# Design review: a minibinder against a DapH/DapD/GlmU-related protein

Target, a bacterial DapH/DapD/GlmU-related protein: YTVTIGDNVLIAPNVTLSVTGHPVHHELRKNGEMYSFPITIGNNVWIGSHVVINPGVTIGDNSVIGAGSIVTKDIPPNVEAAGVPCRVIREINDRDKHYYFKDYK

Starting binder, 63 residues: SAPLRIDLADGRIRPERDGRPVRPVEAPAADGRRAVVELRDAQLLDLQLSDDGTLTINPIPAQ

In silico complex, binder last:
């Protein structure tokens, strides 16, 4: 059971990584079954505050995870993603070098 | 460069790089469920591991 964090990662407050879970089917939980899957955070990732990352998720390099998101599936590199459940909003590209947030710089 | 790897297999926070333990920034908690680690870019992270295997991360502000 591991969490791997790349270089140049910014993590805001109250980020939660769950590497262990219980099976979906109630009969397996009755048997006391549990599972663990690693979480991988790539290089140059920014994770907003109050993000939850579920077991087995990989967040690709250079991506941004919006505050308050629940990340249930892998996030590709070079994207902005957010929501519950977390979804890709758009790709990040060289045009984003011209502003800090929205149109401000 | 090697990523920060946090091994949680024995219910303790064991941060590693290149298969070697990371030097603790502060004296570790006695139960091994709290640790402070430094990312390569000097960001300090406060790590807390719950009984259910949930790792909570909070940045520690630079002074």
């Amino acid at each position: 059971y591991t969490v791997t964090i790349g270089d140049n990662v910014l993590i805001a407050p109250n980020v939660t990584l769950s590497v262990t879970g219980h099976p979906v089917h109630h009969e397996l939980r009755k048997n006391g079954e549990m599972y663990s899957f690693p979480i991988t955070i790539g290089n140059n990732v920014w994770i907003g505050s109050h993000v939850v990352i579920n077991p087995g998720v990989t967040i690709g390099d250079n991506s941004v995870i919006g505050a308050g998101s629940i990340v249930t599936k892998d996030i590709p590199p070079n994207v902005e993603a957010a929501g519950v459940p977390c979804r890709v909003i758009r790709e990040i590209n060289d045009r984003d070098k011209h502003y800090y947030f929205k149109d401000y710089k | 460069s090697a990523p920060l790897r946090i091994d949680l297999a024995d219910g303790r926070i064991r941060p590693e790089r290149d298969g070697r333990p990371v030097r603790p920034v502060e004296a570790p908690a006695a139960d091994g469920r709290r640790a402070v680690v430094e990312l390569r870019d000097a960001q300090l992270l406060d790590l807390q591991l719950s009984d259910d295997g949930t790792l909570t991360i909070n940045p520690i502000p630079a002074q």

The site spans the strands and loops from target Tyr1 to Thr20. The binder's first strand and the loop after it pair backbone to backbone with target Tyr1, Val3 and Ile5, while its fifth strand pairs with target Asn14, Val15 and Leu17. Between them, binder residues 39 to 45 face the target loop running from Asp7 to Ile11.

All structures and outcomes here are computed, and none is measured. Each candidate is built from and compared with the baseline, the best design so far.

## 1. Positions 4 and 39

Swap in phenylalanine in place of Leu4 and isoleucine in place of Leu39, and predicted binding weakens. Position 4 keeps its backbone bond to target Ile5, but Ile39 only grazes target Val9, which leucine rests against. That looser fit may contribute.

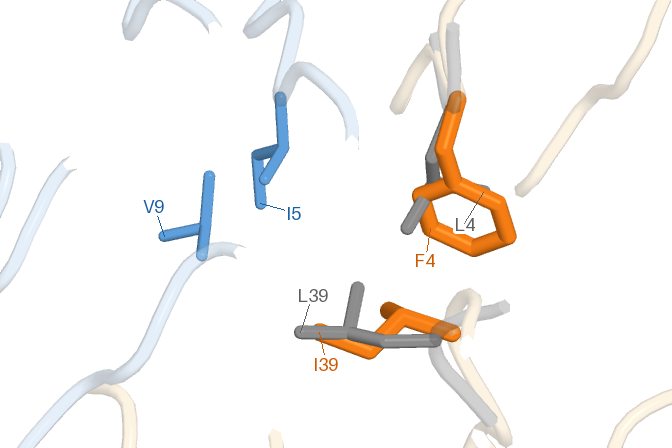
Phe4 and Ile39 near target Ile5 and Val9, with old side chains gray, new ones orange and target residues blue. In every panel, a dashed line is a polar contact in that particular model; some don't hold up in repeat predictions, and the text doesn't count them.

## 2. Positions 40 and 41

The binder bearing aspartate in place of Arg40 and asparagine in place of Asp41 is predicted to stick better than the baseline. This loop trades a salt bridge with target Asp7 for a like-charge approach, yet Asp40 now hydrogen-bonds to the backbone of target Asn8, and Asn41 to that of target Val9. These bonds plausibly outweigh the repulsion. Both swaps carry forward.

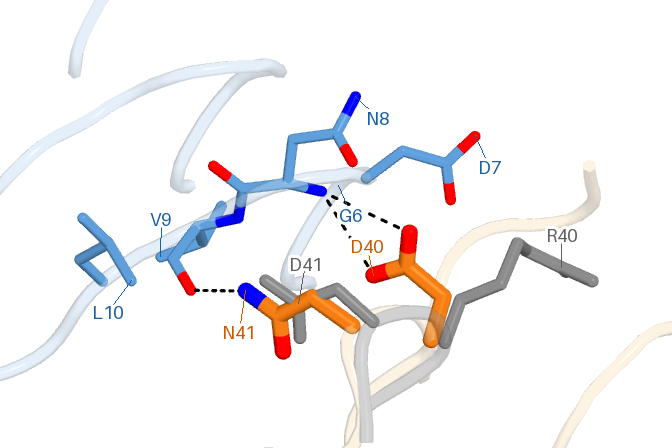
Asp40 and Asn41 beside target Gly6 through Leu10.

## 3. Positions 55 and 56

The variant with glutamate in place of Leu55 and serine in place of Thr56 is predicted to perform far worse than the baseline. Position 55 loses both its backbone bond and its packing with target Leu17, while position 56 stays marginal. A charge probably suits this nonpolar spot poorly.

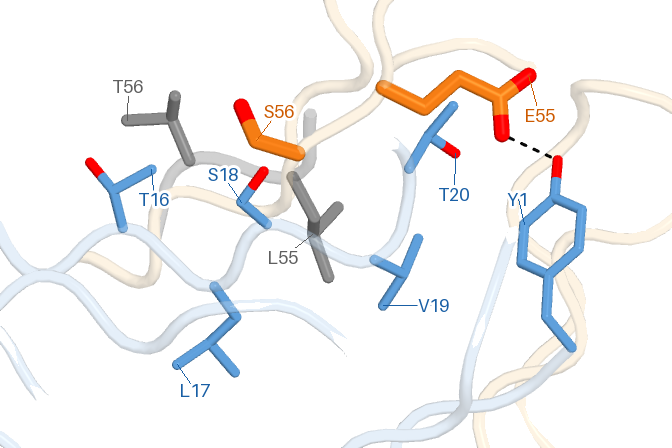
Glu55 and Ser56 near target Thr16 through Thr20, with the old binder overlaid on the new pose.

## 4. Positions 1 and 52

My read on tryptophan in place of Ser1 and histidine in place of Asp52 is a large loss in predicted affinity. Ser1 hydrogen-bonds to target Asp7, which the bulky tryptophan hardly meets, a possible cause. Position 52 only brushes target Thr20 either way, and a new backbone bond from binder Gly53 to target Val19 does not compensate.

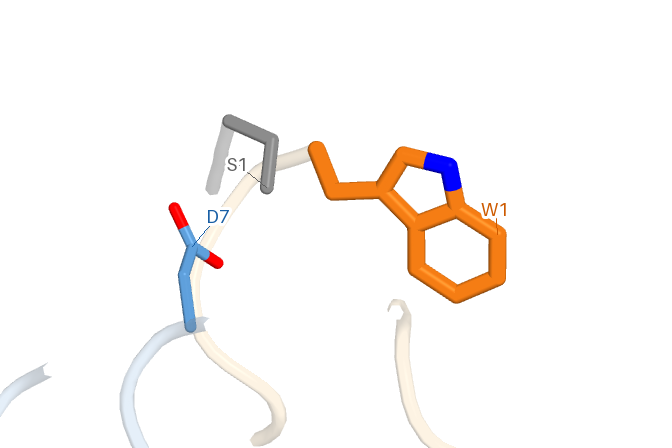
Tryptophan in place of Ser1, beside target Asp7.

## 5. Positions 6 and 53

The variant with methionine in place of Ile6 and lysine in place of Gly53 looks neither better nor worse in predicted binding. Met6 keeps the backbone bond to target Val3 and adds side-chain contact, Lys53 leans on target Tyr1 and Thr20, and binder Thr54 bonds to target Ser18. The extra contacts bring no clear benefit, so the baseline stands.

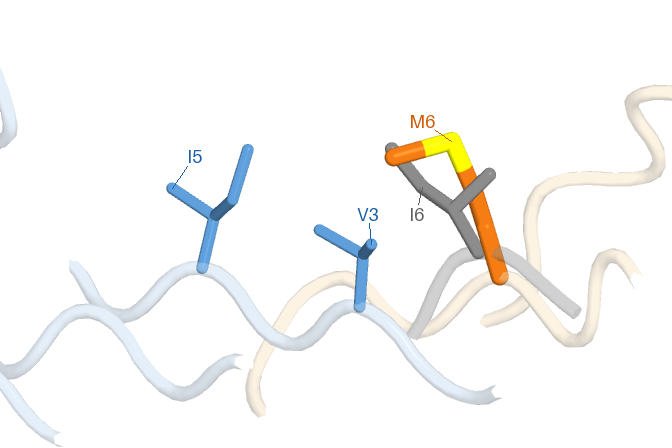
Methionine in place of Ile6, near target Val3 and Ile5.

## 6. Positions 15 and 43

With leucine in place of Pro15 and arginine in place of Gln43, the candidate is a stronger predicted binder. Arg43 gives up glutamine's hydrogen bond to the backbone of target Ile11 and lies against target Leu10, perhaps using its long aliphatic stem. Binder Ile6 and Asp7 also settle against target Val3 and Thr2, respectively. Position 15 makes no lasting target contact but could act through the fold, so neither swap takes sole credit. Both carry forward.

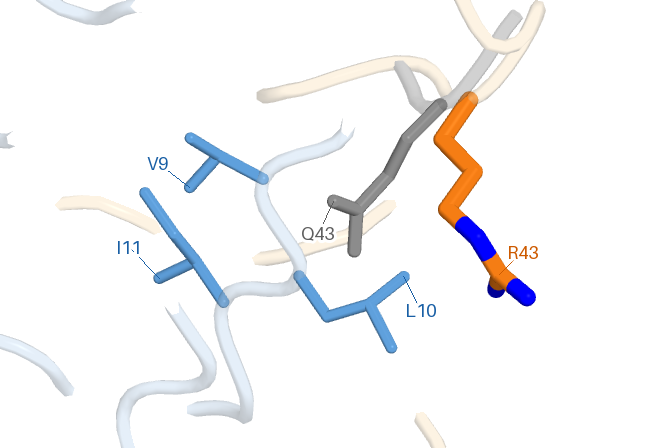
Arginine in place of Gln43, near target Val9, Leu10 and Ile11.

## 7. Positions 36 and 38

Put isoleucine in place of Val36 and arginine in place of Glu38, and the modelled binder ends up weaker. Neither third-strand position engages the target steadily, before or after. Nearby binder Asp40 loses its contacts with target Asp7 and Asn8, which suggests an indirect effect on that loop.

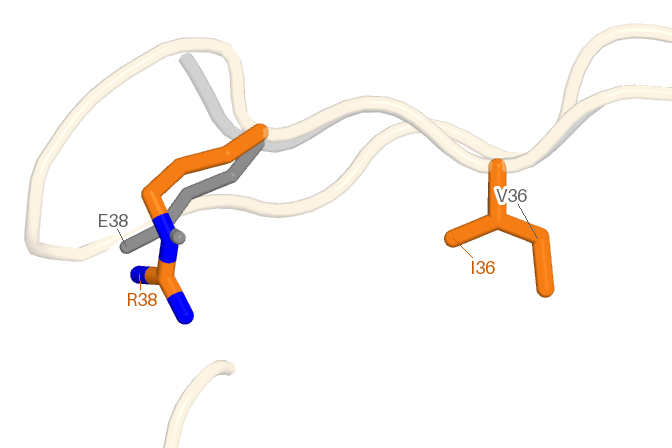
Ile36 and Arg38, with no target residue close enough to draw.

## 8. Positions 57 and 62

The binder bearing leucine in place of Ile57 and glutamine in place of Ala62 is expected to stick about as well as the baseline. Leu57 preserves the strand pairing and the contacts with target Ile11 and Leu17, adding packing against Val15. Position 62 stays free of the target. A similarly sized aliphatic residue seems acceptable at 57, but neither swap is kept.

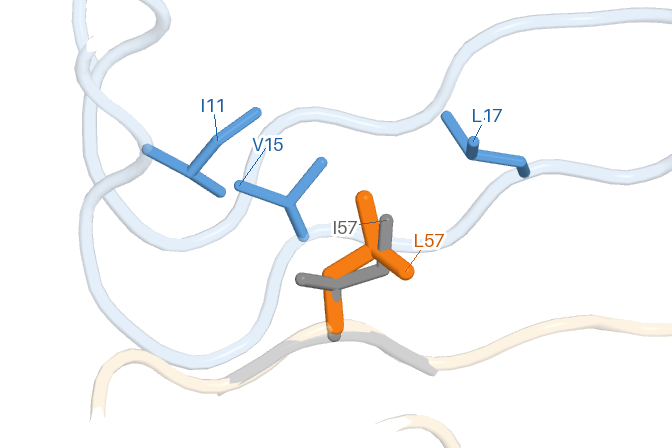
Leucine in place of Ile57, among target Ile11, Val15 and Leu17.

## 9. Positions 39 and 55

The variant with isoleucine in place of Leu39 and alanine in place of Leu55 performs far worse in the predictions. Position 39 remains peripheral. Ala55 keeps the backbone bond to target Leu17 but loses the side-chain contact, suggesting that nonpolar bulk matters here. Binder Leu8 and Asn41 also lose their hydrogen bonds to the target.

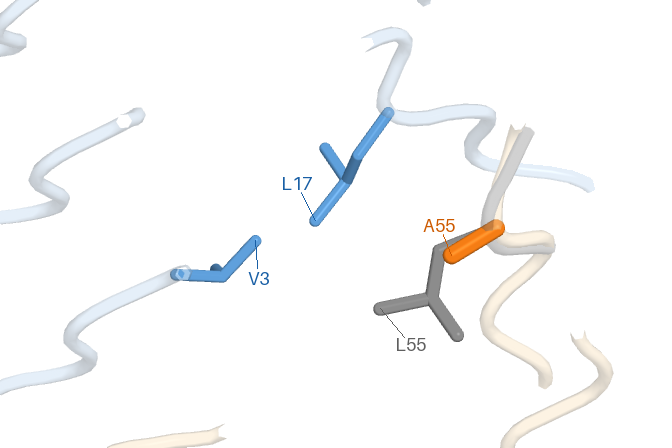
Alanine in place of Leu55, near target Val3 and Leu17.

## 10. Positions 40 and 58

My read on asparagine in place of Asp40 and phenylalanine in place of Asn58 is a loss in computed affinity. Asn40 replaces the like-charge approach to target Asp7 with a hydrogen bond but releases the backbone of target Asn8. Phe58 rests against target Asn14 without asparagine's bond to its backbone. Either lost bond could explain the result.

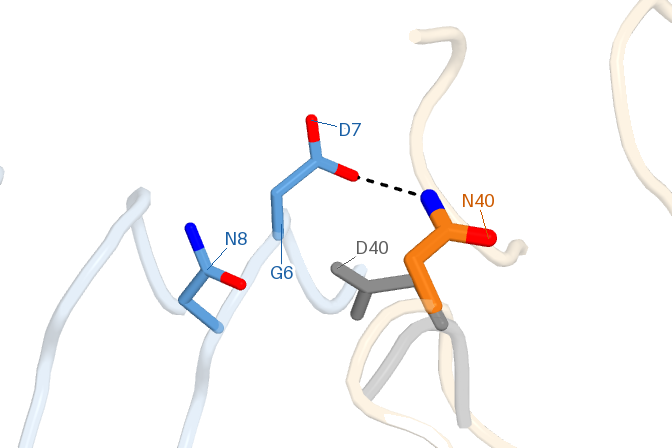
Asparagine in place of Asp40, beside target Gly6, Asp7 and Asn8.

## 11. Positions 43 and 58

The variant with tyrosine in place of both Arg43 and Asn58 looks like a far worse binder in the predictions. Tyr43 still meets target Leu10, while Tyr58 touches target Asn14 but forfeits the hydrogen bond. As in candidate 10, a ring at 58 seems a poor substitute for the amide, though Tyr43 may share the blame.

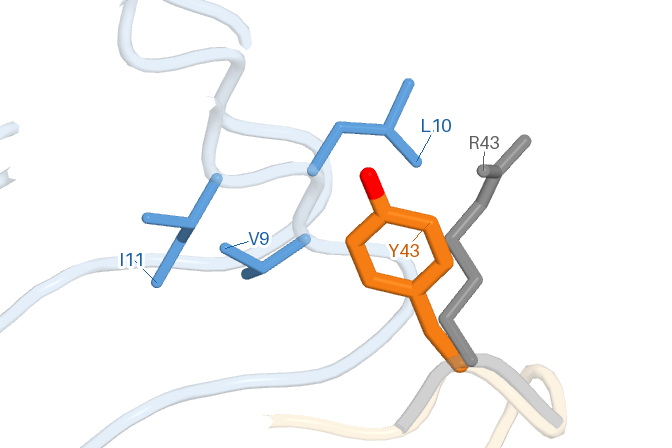
Tyrosine in place of Arg43, near target Val9, Leu10 and Ile11.

## 12. Positions 39 and 57

With alanine in place of Leu39 and valine in place of Ile57, the candidate is a much weaker predicted binder. Ala39 loses leucine's faint touch on target Val9. Val57 still reaches target Ile11 and Leu17 but drops the backbone bond to Asn14, and binder Leu45 comes off target Ile11. Shrinking both side chains may loosen this region.

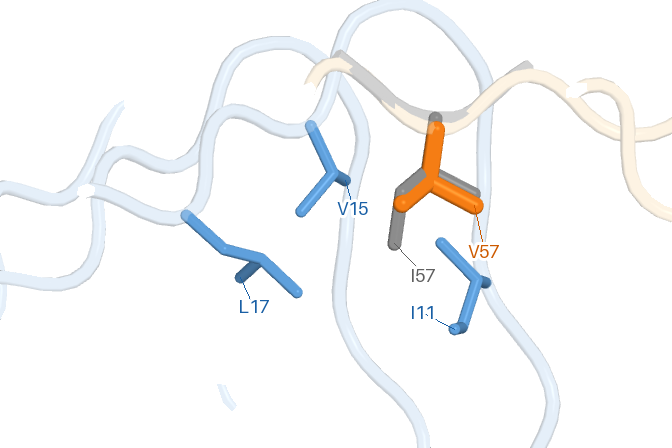
Valine in place of Ile57, among target Ile11, Val15 and Leu17.

## 13. Positions 2 and 6

Swap in valine in place of Ala2 and leucine in place of Ile6, and predicted binding ends up weaker. Position 2 still skims target Asp7, and Leu6 holds target Val3 as isoleucine does. Only the contact between binder Asp7 and target Thr2 disappears, a thin explanation.

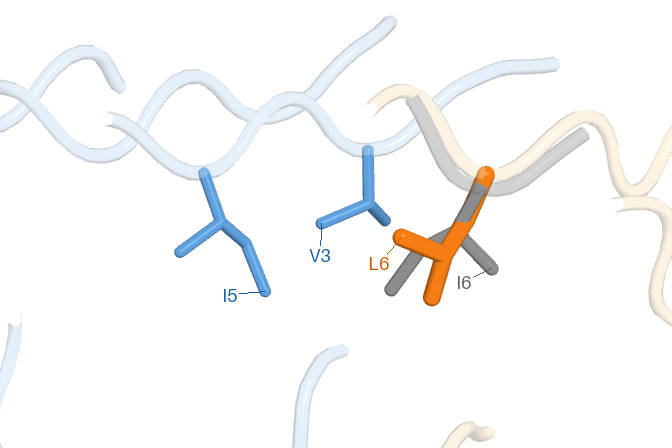
Leucine in place of Ile6, near target Val3 and Ile5.

## 14. Positions 4 and 59

The binder bearing glutamate in place of Leu4 and phenylalanine in place of Pro59 is predicted to stick far worse. In the baseline, Leu4 pairs with target Ile5 and Pro59 nestles against target Ala12 and Pro13. The candidate cannot be placed reliably on the target, so its contacts and the cause remain unknown.

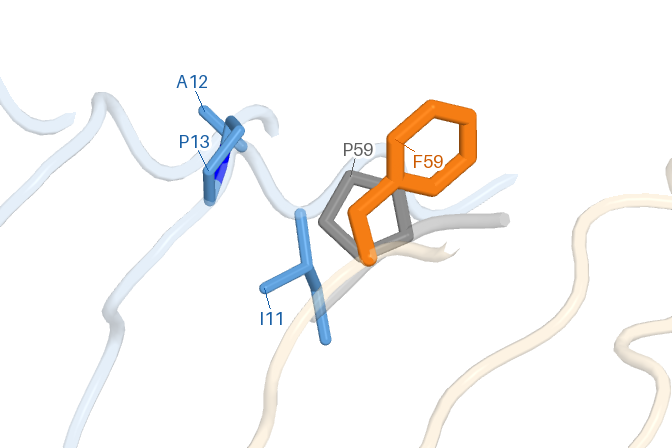
Phenylalanine in place of Pro59, drawn with target Ile11, Ala12 and Pro13.

## 15. Positions 4 and 17

The variant with tyrosine in place of Leu4 and valine in place of Arg17 is computed to perform far worse. Tyr4 retains the backbone bond to target Ile5, and binder position 17 has no stable target contact in either form. Binder Ser1 loses its backbone bond to target Asp7, which hardly explains so large a drop.

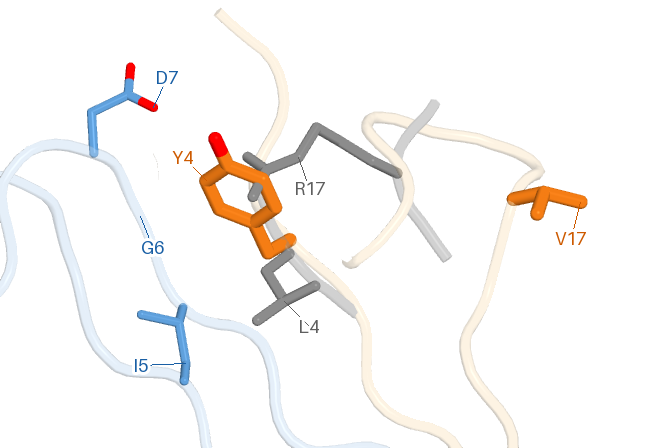
Tyr4 and Val17, shown with target Ile5, Gly6 and Asp7.

## 16. Positions 2 and 17

My read on glutamine in place of Ala2 and leucine in place of Arg17 is a large loss in expected affinity. The contacts are unchanged and offer no explanation. Since candidate 15 also removes binder Arg17, that residue may support the binder's own fold.

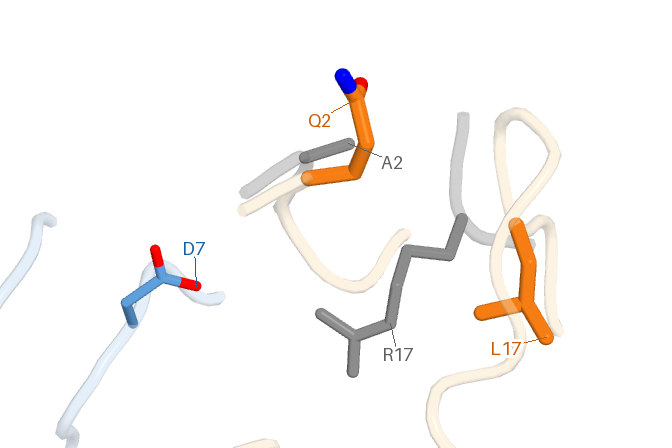
Binder Gln2 and Leu17, shown with target Asp7.

## 17. Positions 3 and 39

The variant with phenylalanine in place of Pro3 and glutamine in place of Leu39 looks far worse in modelled binding. Phe3 sits against target Thr4 as proline does. Gln39 gains a bond to the backbone of target Val9, but binder Asn41 loses its own, and binder Leu45 leaves target Ile11. These losses may outweigh new contacts from binder Ala2 and Leu4.

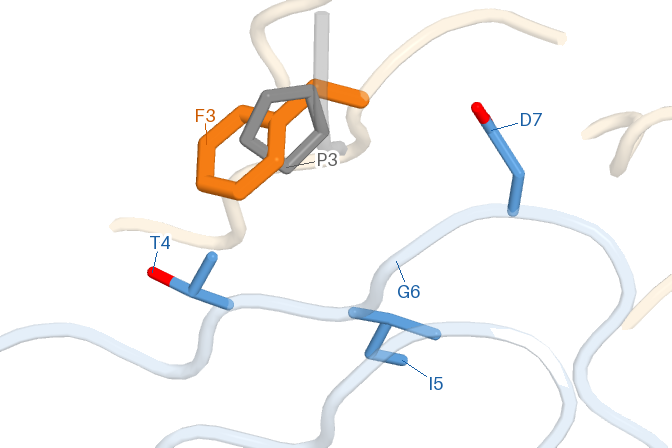
Phenylalanine in place of Pro3, beside target Thr4 through Asp7.

## 18. Positions 45 and 59

With methionine in place of Leu45 and serine in place of Pro59, the candidate is predicted to bind much more weakly. Position 45 shifts from target Ile11 to Ile5. Ser59 bonds to the backbone of target Ile11 but abandons proline's fit against Ala12 and Pro13. Reduced nonpolar contact with this target loop is a plausible cause.

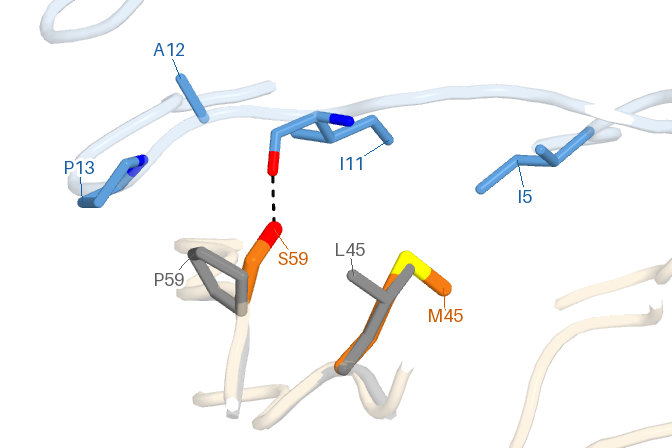
Ser59 and Met45 near target Ile5, Ile11, Ala12 and Pro13.

## What this target wants from a binder

The best design is candidate 6: SAPLRIDLADGRIRLERDGRPVRPVEAPAADGRRAVVELDNARLLDLQLSDDGTLTINPIPAQ

It differs from the start by Leu15, Asp40, Asn41 and Arg43, and is predicted to bind far better, with a confidently modelled interface.

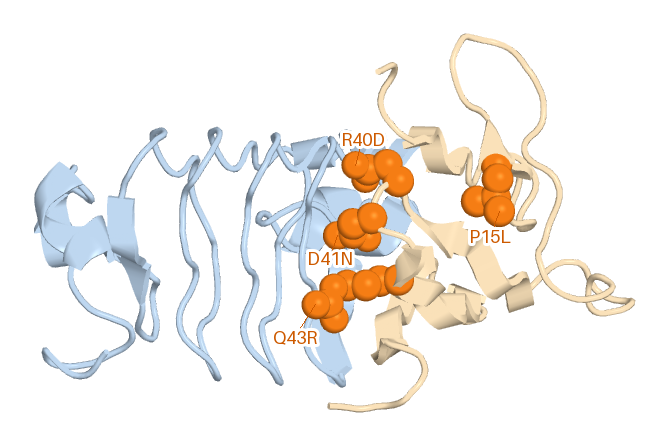
The final complex, with the target pale blue, the binder pale orange and side chains that differ from the start as orange spheres.

The predictions favor a binder that pairs backbones with the target through positions 4, 6, 8, 55 and 57 and covers its nonpolar residues with aliphatic side chains. That means Leu55 against target Leu17, isoleucine or leucine at 57 against target Ile11 and Leu17, Leu45 against target Ile11, and Pro59 against target Ala12 and Pro13. On the first strand, they favor Leu4, with isoleucine or possibly methionine at 6.

Around this core, they favor small polar residues: Ser1 bonding to target Asp7, and Asp40, Asn41 and Asn58 bonding to the backbone of target Asn8, Val9 and Asn14. Binder Arg43 covers target Leu10.

Because every candidate combines swaps, these preferences are inferences. The predictions argue against charge or lost bulk at binder position 55, aromatic rings at 1, 3, 4, 58 or 59, and replacing Leu39 or Arg17 merely because they make little or no contact with the target.